Scientist: This site on the bacterial ribonuclease VapC mixes greasy side chains with acidic and basic ones. How does a binder cover the first kind without stranding the charges of the second? The candidate is an 80-residue minibinder.

Target: MVLVDTSIWIDFLQHPASQHADRLEDLIREHNRATVCGIILQEVLQGIRDRRSYTAAKERLTNLPYLDMNMQVYLEAASLYRSLRAQGITVPSADTSIAALAILNRIPLYTRDRHFGVIAELGGLVLYS

Starting binder: GEEAEERAEALRQDILLLKLDALQQVAQTDQEIERKRREIGSEAEFERVKAALEADLEAFLRDIDARKAEVQRRLREVEQ

Folding the sequences together gives this model.
């Protein structure tokens, strides 16, 4: 299983001929290895302006394997955020929540967002390559 | 111009919908395989049914790939 971040989904939906879109399609074809969470679904779907595309994406993305946030995920996210702040680094709270989810589920995160590279340097987060 | 960009956007939409169809078919096939795993007691029979479902999925995805490649070709022509 691979947690697929908003940045990769945006490439898939907005740049469907791109290499990142092709790699995501390969993950899906390898027995539906792509998974999402609520934050990622919200960020992806809120950015789709075309009504038909929104409806199609919503129907299909909600059938993907889905990872729920719980208290333990948010406690881990807070810990990650505090560790980065101790090094003088600030990343969005959504990013530490997504990273914590991937860490606690022991799966890699597929992303183009550089913030996750910084988070991965703390250890625990594995980036899909 | 404006008409070329409208054609390009329509072609990008076609690619998007084809990718979403592939995503849905993979998910549906995985669900059907899991249902058959619970229904079929014989391992040999289950493996035969699973192989048939995977072959059907592969054929579906090959058709999607062919249609997507044609749309991608047309999109490159418009964007030149």
């Amino acid at each position: 299983m691979v947690l697929v971040d908003t940045s990769i989904w945006i490439d898939f939906l907005q740049h469907p001929a791109s290499q990142h879109a092709d790699r995501l399609e390969d993950l899906i074809r390898e027995h539906n290895r792509a998974t999402v969470c609520g934050i990622i679904l919200q960020e992806v779907l809120q950015g789709i302006r075309d009504r038909r595309s929104y409806t199609a994406a919503k129907e299909r993305l909600t059938n993907l394997p889905y990872l729920d946030m719980n208290m333990q995920v948010y406690l881990e996210a807070a810990s990650l955020y505090r560790s980065l702040r101790a090094q003088g680094i600030t990343v969005p709270s959504a990013d530490t929540s997504i990273a914590a989810l991937a860490i606690l589920n022991r799966i890699p995160l597929y992303t183009r967002d550089r913030h996750f590279g910084v988070i991965a340097e703390l250890g625990g987060l594995v980036l899909y390559s | 111009g404006e008409e070329a960009e409208e054609r390009a956007e329509a072609l990008r939409q076609d690619i998007l919908l084809l990718k979403l169809d592939a995503l849905q078919q993979v998910a549906q096939t995985d669900q059907e395989i899991e249902r058959k795993r619970r229904e079929i007691g014989s391992e040999a029979e289950f493996e035969r049914v699973k192989a048939a479902l995977e072959a059907d999925l592969e054929a579906f995805l090959r058709d999607i790939d062919a249609r997507k490649a044609e749309v991608q070709r047309r999109l490159r022509e418009v964007e030149q």

Colleague: Every structure and binding effect here is computed, not measured. The binder's first helix lays L16, L20 and L23 against hydrophobic target residues, while its second helix meets the target's E25 and R29. Each round is compared with the reference, the best design so far.

Scientist: Does the pair L61Q and D65E impair binding?

Colleague: Yes, predicted binding is impaired, so neither is kept. In the second helix, L61 rests against the target's R29 and D65 forms a salt bridge with it. The variant cannot be placed reliably, so its contacts are unknown, and neither mutation can be blamed alone.

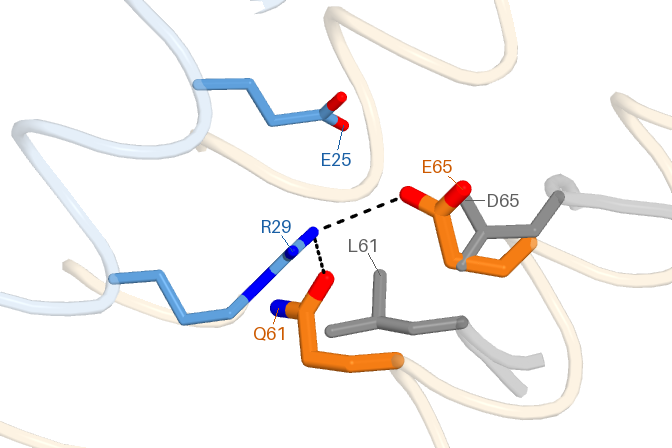
Binder mutations L61Q and D65E near target E25 and R29, with old side chains gray, new ones orange and target residues blue. Here and below, any dashes link polar atoms that lie close in one sampled model; a bond that most other predictions lack is treated as absent in the text.

Scientist: Is a D21E variant worth ordering? Does it bind better or worse than the reference?

Colleague: Better; predicted binding improves, and this becomes the reference. In the first helix, D21 has a salt bridge to the target's R60, yet E21 has no lasting contact. The binder's L23 also shifts from target W9 and L64 to F12. That bridge seems dispensable, though the contacts don't clearly explain the gain.

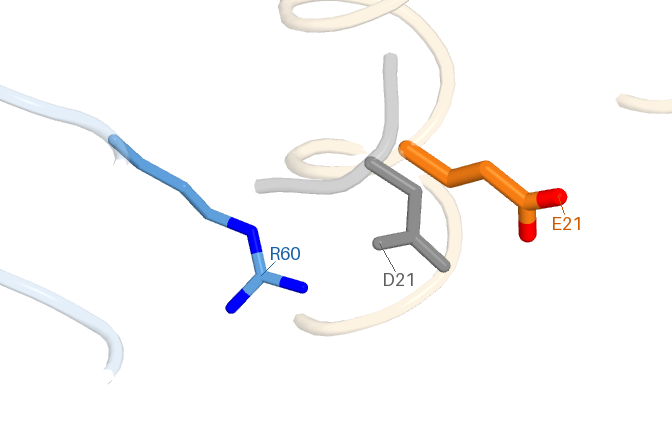
Binder mutation D21E beside target R60.

Scientist: Explain what R7E does to binding.

Colleague: It leaves predicted binding essentially unchanged and is not kept. Neither side chain at this early first-helix position holds on to the target, which probably makes the charge reversal tolerable. Contacts gained elsewhere, binder Q13 with target S53 and binder L20 with target A56, bring no net benefit.

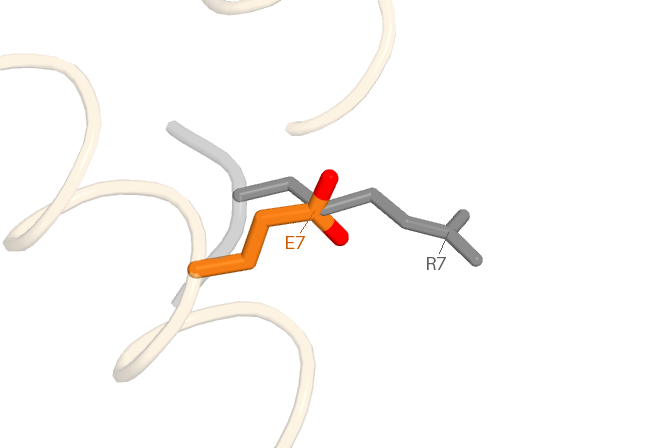
Binder mutation R7E, with no target residue near enough to draw.

Scientist: Is L17A harmful or helpful to the complex?

Colleague: Helpful, by the prediction, and it joins D21E in the reference. Neither leucine nor alanine at this first-helix position makes a steady contact with the target, so the contacts offer no explanation.

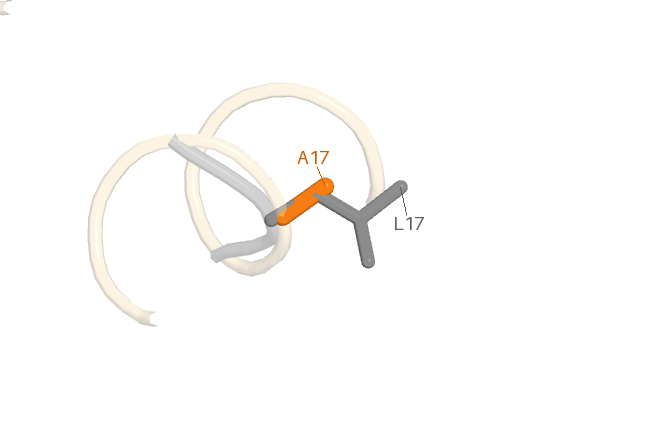
Binder mutation L17A, with no target residue within drawing range.

Scientist: Would the L16W variant bind less well than the reference?

Colleague: Yes, far less well in the model, so L16 stays. Leucine nestles among the target's F12, L13 and P16, whereas the tryptophan variant has no dependable placement. I infer that the large, rigid ring overfills the space.

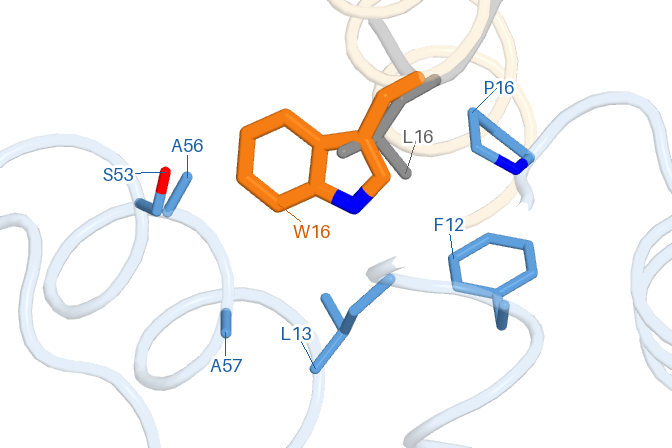
Binder mutation L16W among target F12, L13, P16, S53, A56 and A57.

Scientist: Does V26M impair binding?

Colleague: Yes, it is predicted to, and V26 stays. Late in the first helix, valine touches the target's I28, R29 and N32. Methionine keeps I28 and R29 but loses N32, so a long, flexible chain may fit this patch less neatly.

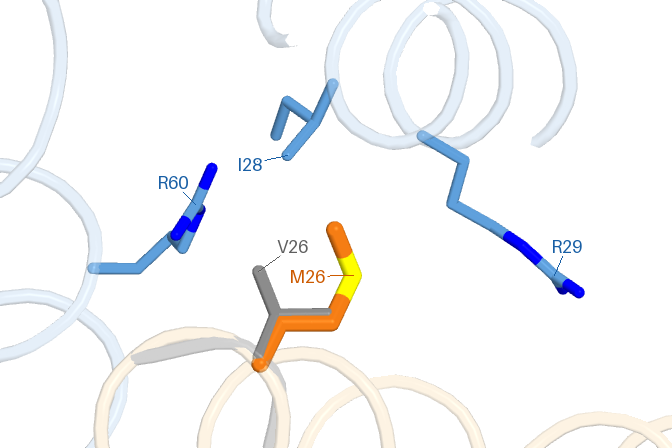
Binder mutation V26M near target I28, R29 and R60, with the old binder superposed on the new pose.

Scientist: If I order L20F, should I expect better or worse binding?

Colleague: Neither; the prediction is about the same, so L20 remains. Leucine lies against the target's F12 and R60, with a backbone hydrogen bond to R60. Phenylalanine loses that bond but also reaches target W9, L13 and L61. Binder I15, K19 and L23 gain contacts, while binder Q24 lets go of target R60. The wider hydrophobic coverage may just offset the lost polar interactions.

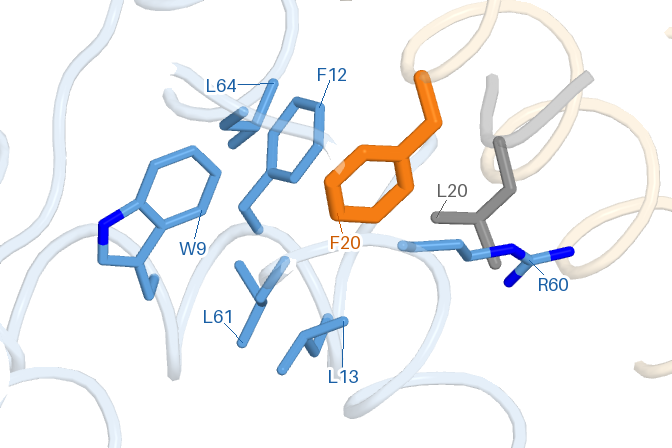
Binder mutation L20F among target W9, F12, L13, R60, L61 and L64.

Scientist: What does R12M do to binding?

Colleague: It leaves modelled binding much as it is and is not adopted. The first-helix arginine only grazes the target's P16, while methionine settles against P16 and A17. A nonpolar chain suits those loop residues, but the added contact apparently counts for little.

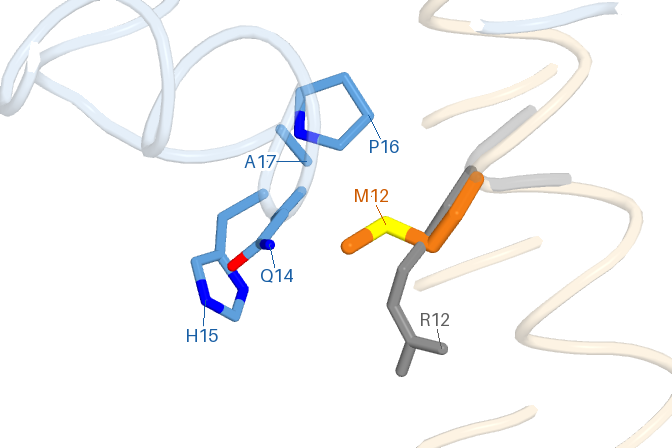
Binder mutation R12M beside target Q14, H15, P16 and A17.

Scientist: Is D65E by itself harmful or helpful?

Colleague: Very harmful in the prediction, so D65 stays. Both acids form a salt bridge with the target's R29 and sit near its like-charged E25, so the contacts don't explain the drop. Perhaps the extra methylene places the charge less favorably between the two.

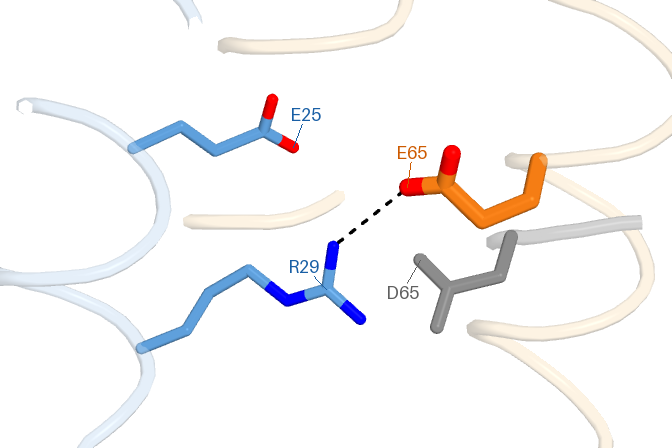
Binder mutation D65E beside target E25 and R29.

Scientist: Would K19R bind less well than the reference?

Colleague: No, it is expected to bind better, and it is carried forward. From the middle of the first helix, lysine lies against the target's F12, P16 and E25 and forms salt bridges with D22 and E25. Arginine keeps both bridges, packs against F12, A21, D22 and E25, and hydrogen-bonds to the P16 backbone. Its broad guanidinium group can probably serve the acids and the backbone together.

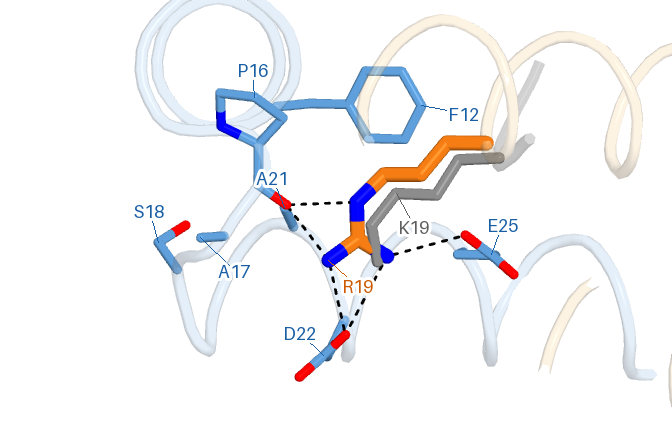
Binder mutation K19R among target F12, P16, A17, S18, A21, D22 and E25.

Scientist: Does L61V impair binding?

Colleague: Yes, computed binding is weaker, and it is dropped. Leucine rests on the target's R29, which valine scarcely reaches, and the binder's V26 also loses its hold on target I28 and R29. Arginine has a greasy stem, and valine is probably too short to cover it.

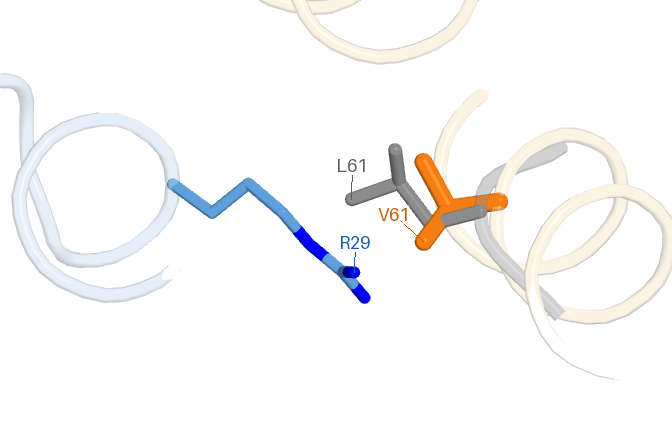
Binder mutation L61V beside target R29.

Scientist: I'm weighing an order for R19S. Is it better or worse than the reference?

Colleague: Worse; predicted binding drops sharply, so R19 stays. Serine still touches the target's F12 and hydrogen-bonds to E25, but the salt bridges to D22 and E25 and the bond to the P16 backbone are gone. A short, neutral side chain seems unable to replace them.

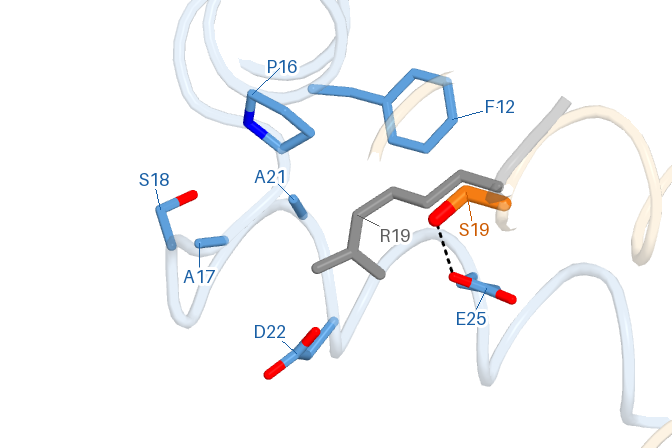
Binder mutation R19S among target F12, P16, A17, S18, A21, D22 and E25.

Scientist: Explain what V26F and L61K do together.

Colleague: They leave predicted binding about level, and neither is kept. F26 covers the target's I28 and R29 as valine does. K61 still lies along R29 and adds a hydrogen bond to its backbone, but brings like charges together. The binder's R19 also trades packing on target E25 for P16. Gains and costs may cancel, but the two mutations can't be judged separately.

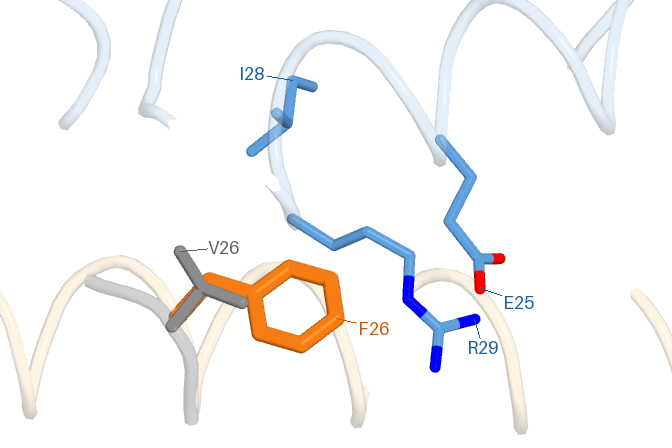
Binder mutation V26F near target E25, I28 and R29.

Scientist: Is R19Y harmful or helpful?

Colleague: It is predicted to be severely harmful and is discarded. The binder adopts another pose, with tyrosine against the target's R60 and N63, in place of arginine's contacts around D22 and E25. Bulk without positive charge apparently cannot hold the original arrangement.

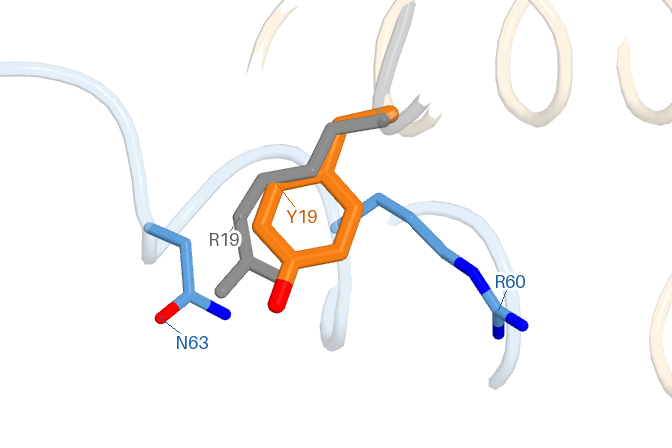
Binder mutation R19Y with target R60 and N63, the old binder overlaid on the new pose.

Scientist: Would a variant with L61M and Q72F bind less well?

Colleague: No, the model has it binding better, and both enter the reference. Methionine lies on the target's R29 as leucine does. Farther along the second helix, Q72 has no steady partner, whereas F72 meets the target's A17. That new nonpolar contact is a plausible contributor, but the credit belongs to the pair.

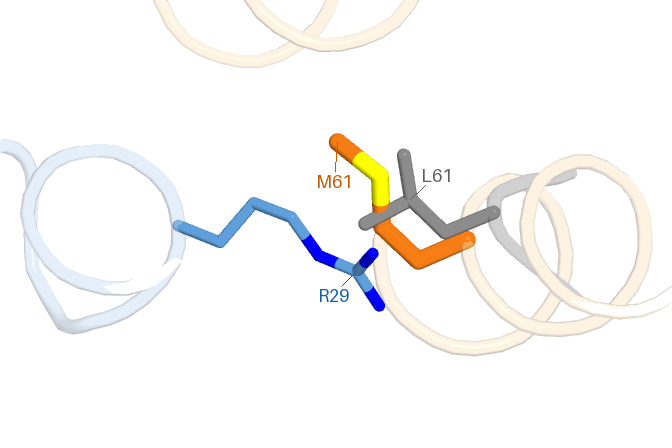
Binder mutation L61M beside target R29.

Scientist: Does R19T impair binding?

Colleague: Yes, heavily, according to the prediction, so R19 remains. No trustworthy pose emerges, so threonine's contacts are unknown. It presumably lacks the reach and charge that let arginine engage the target's D22, E25 and P16 backbone.

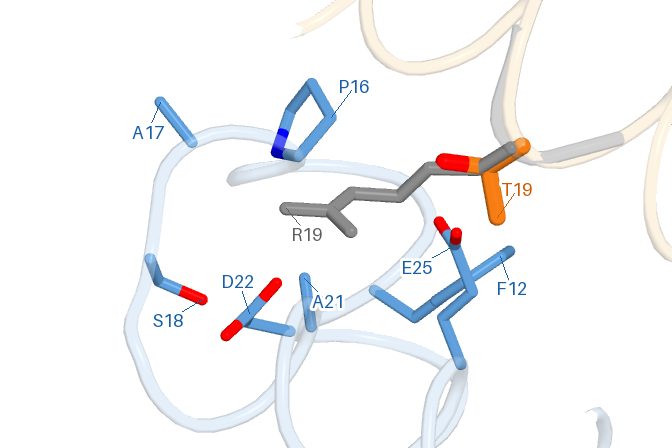
Binder mutation R19T near target F12, P16, A17, S18, A21, D22 and E25, with the variant overlaid on the earlier pose.

Scientist: Should I order D30S? Is it better or worse?

Colleague: Neither, it is modelled as about the same, and D30 stays. Near the end of the first helix, aspartate hydrogen-bonds to the target's N32, which serine merely brushes. This peripheral bond probably adds little, since water can satisfy exposed polar groups too.

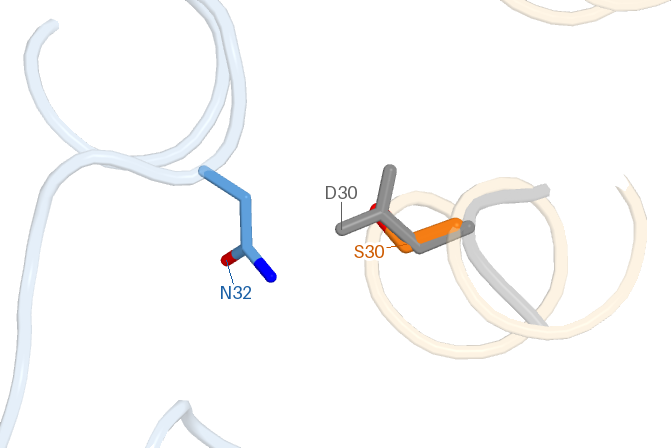
Binder mutation D30S beside target N32.

Scientist: What does F72M do to binding?

Colleague: It weakens predicted binding, so F72 is retained. Both side chains touch the target's A17, and the binder's R19 trades packing on target E25 for P16. The contacts don't settle the cause, but a flat, rigid ring may cover A17 better than a flexible chain.

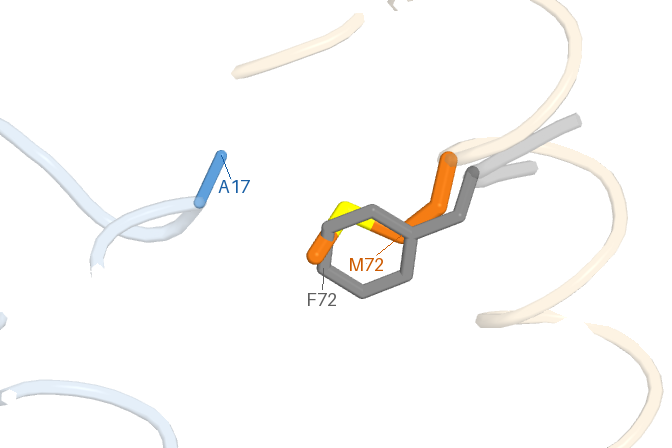
Binder mutation F72M beside target A17.

Scientist: Is R19D harmful or helpful to the complex?

Colleague: Strongly harmful in the model, and it is not kept. The pose changes: aspartate packs against the target's R60, forms a salt bridge with it and hydrogen-bonds to N63. In arginine's place it would face the acidic D22 and E25, so repulsion likely contributes to the move.

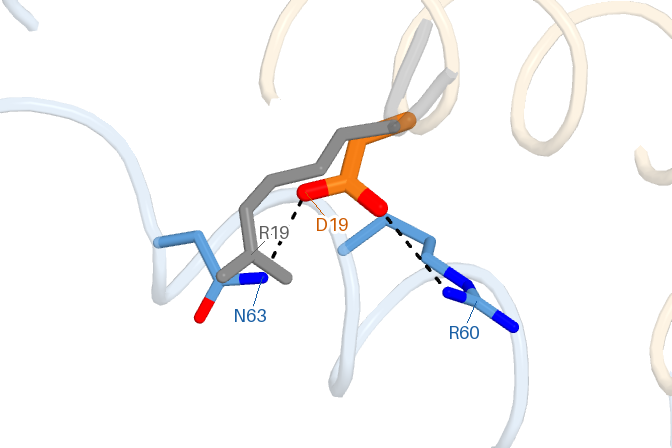
Binder mutation R19D with target R60 and N63, the old binder superposed on the new pose.

Scientist: Which design comes out best overall?

Colleague: The one carrying L17A, K19R, D21E, L61M and Q72F. Its interface is confidently modelled, and it is predicted to bind far better than the start.

Final binder: GEEAEERAEALRQDILALRLEALQQVAQTDQEIERKRREIGSEAEFERVKAALEADLEAFMRDIDARKAEVFRRLREVEQ

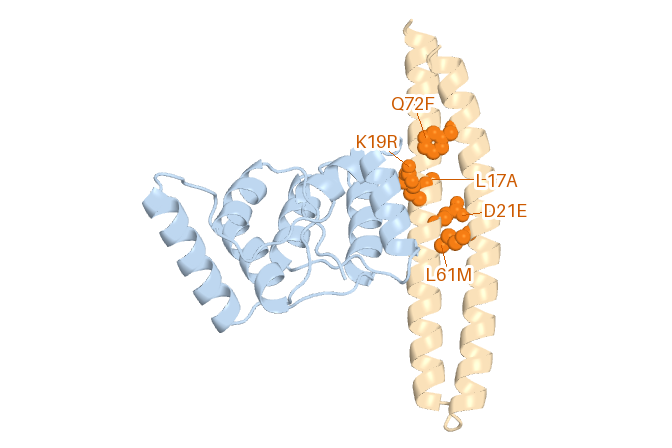
The whole final complex, with the target pale blue, the binder pale orange and side chains that differ from the start as orange spheres.

Scientist: So what does this target want from a binder?

Colleague: Above all, the predictions favor a long, positive side chain at binder position 19, facing the target's D22 and E25. Arginine beats lysine, while serine, threonine, tyrosine and aspartate all fare far worse. Around it they favor leucines at binder positions 16, 20 and 23, covering the target's F12 and its neighbors. Position 20 tolerates phenylalanine, but tryptophan at 16 is one to avoid. Binder Q24 adds a hydrogen bond to target R60.

Around the target's R29, they favor binder valine over methionine at 26, leucine or methionine over the shorter valine at 61, and aspartate over glutamate at 65, with binder K68 pairing with target E25. Phenylalanine at binder position 72 is preferred to methionine against target A17. Alanine at 17 and glutamate at 21 are favored without steady target contacts, while binder positions 7, 12 and 30 tolerate the changes tried. An added contact is not necessarily a predicted gain, and even a charge-preserving swap can be costly.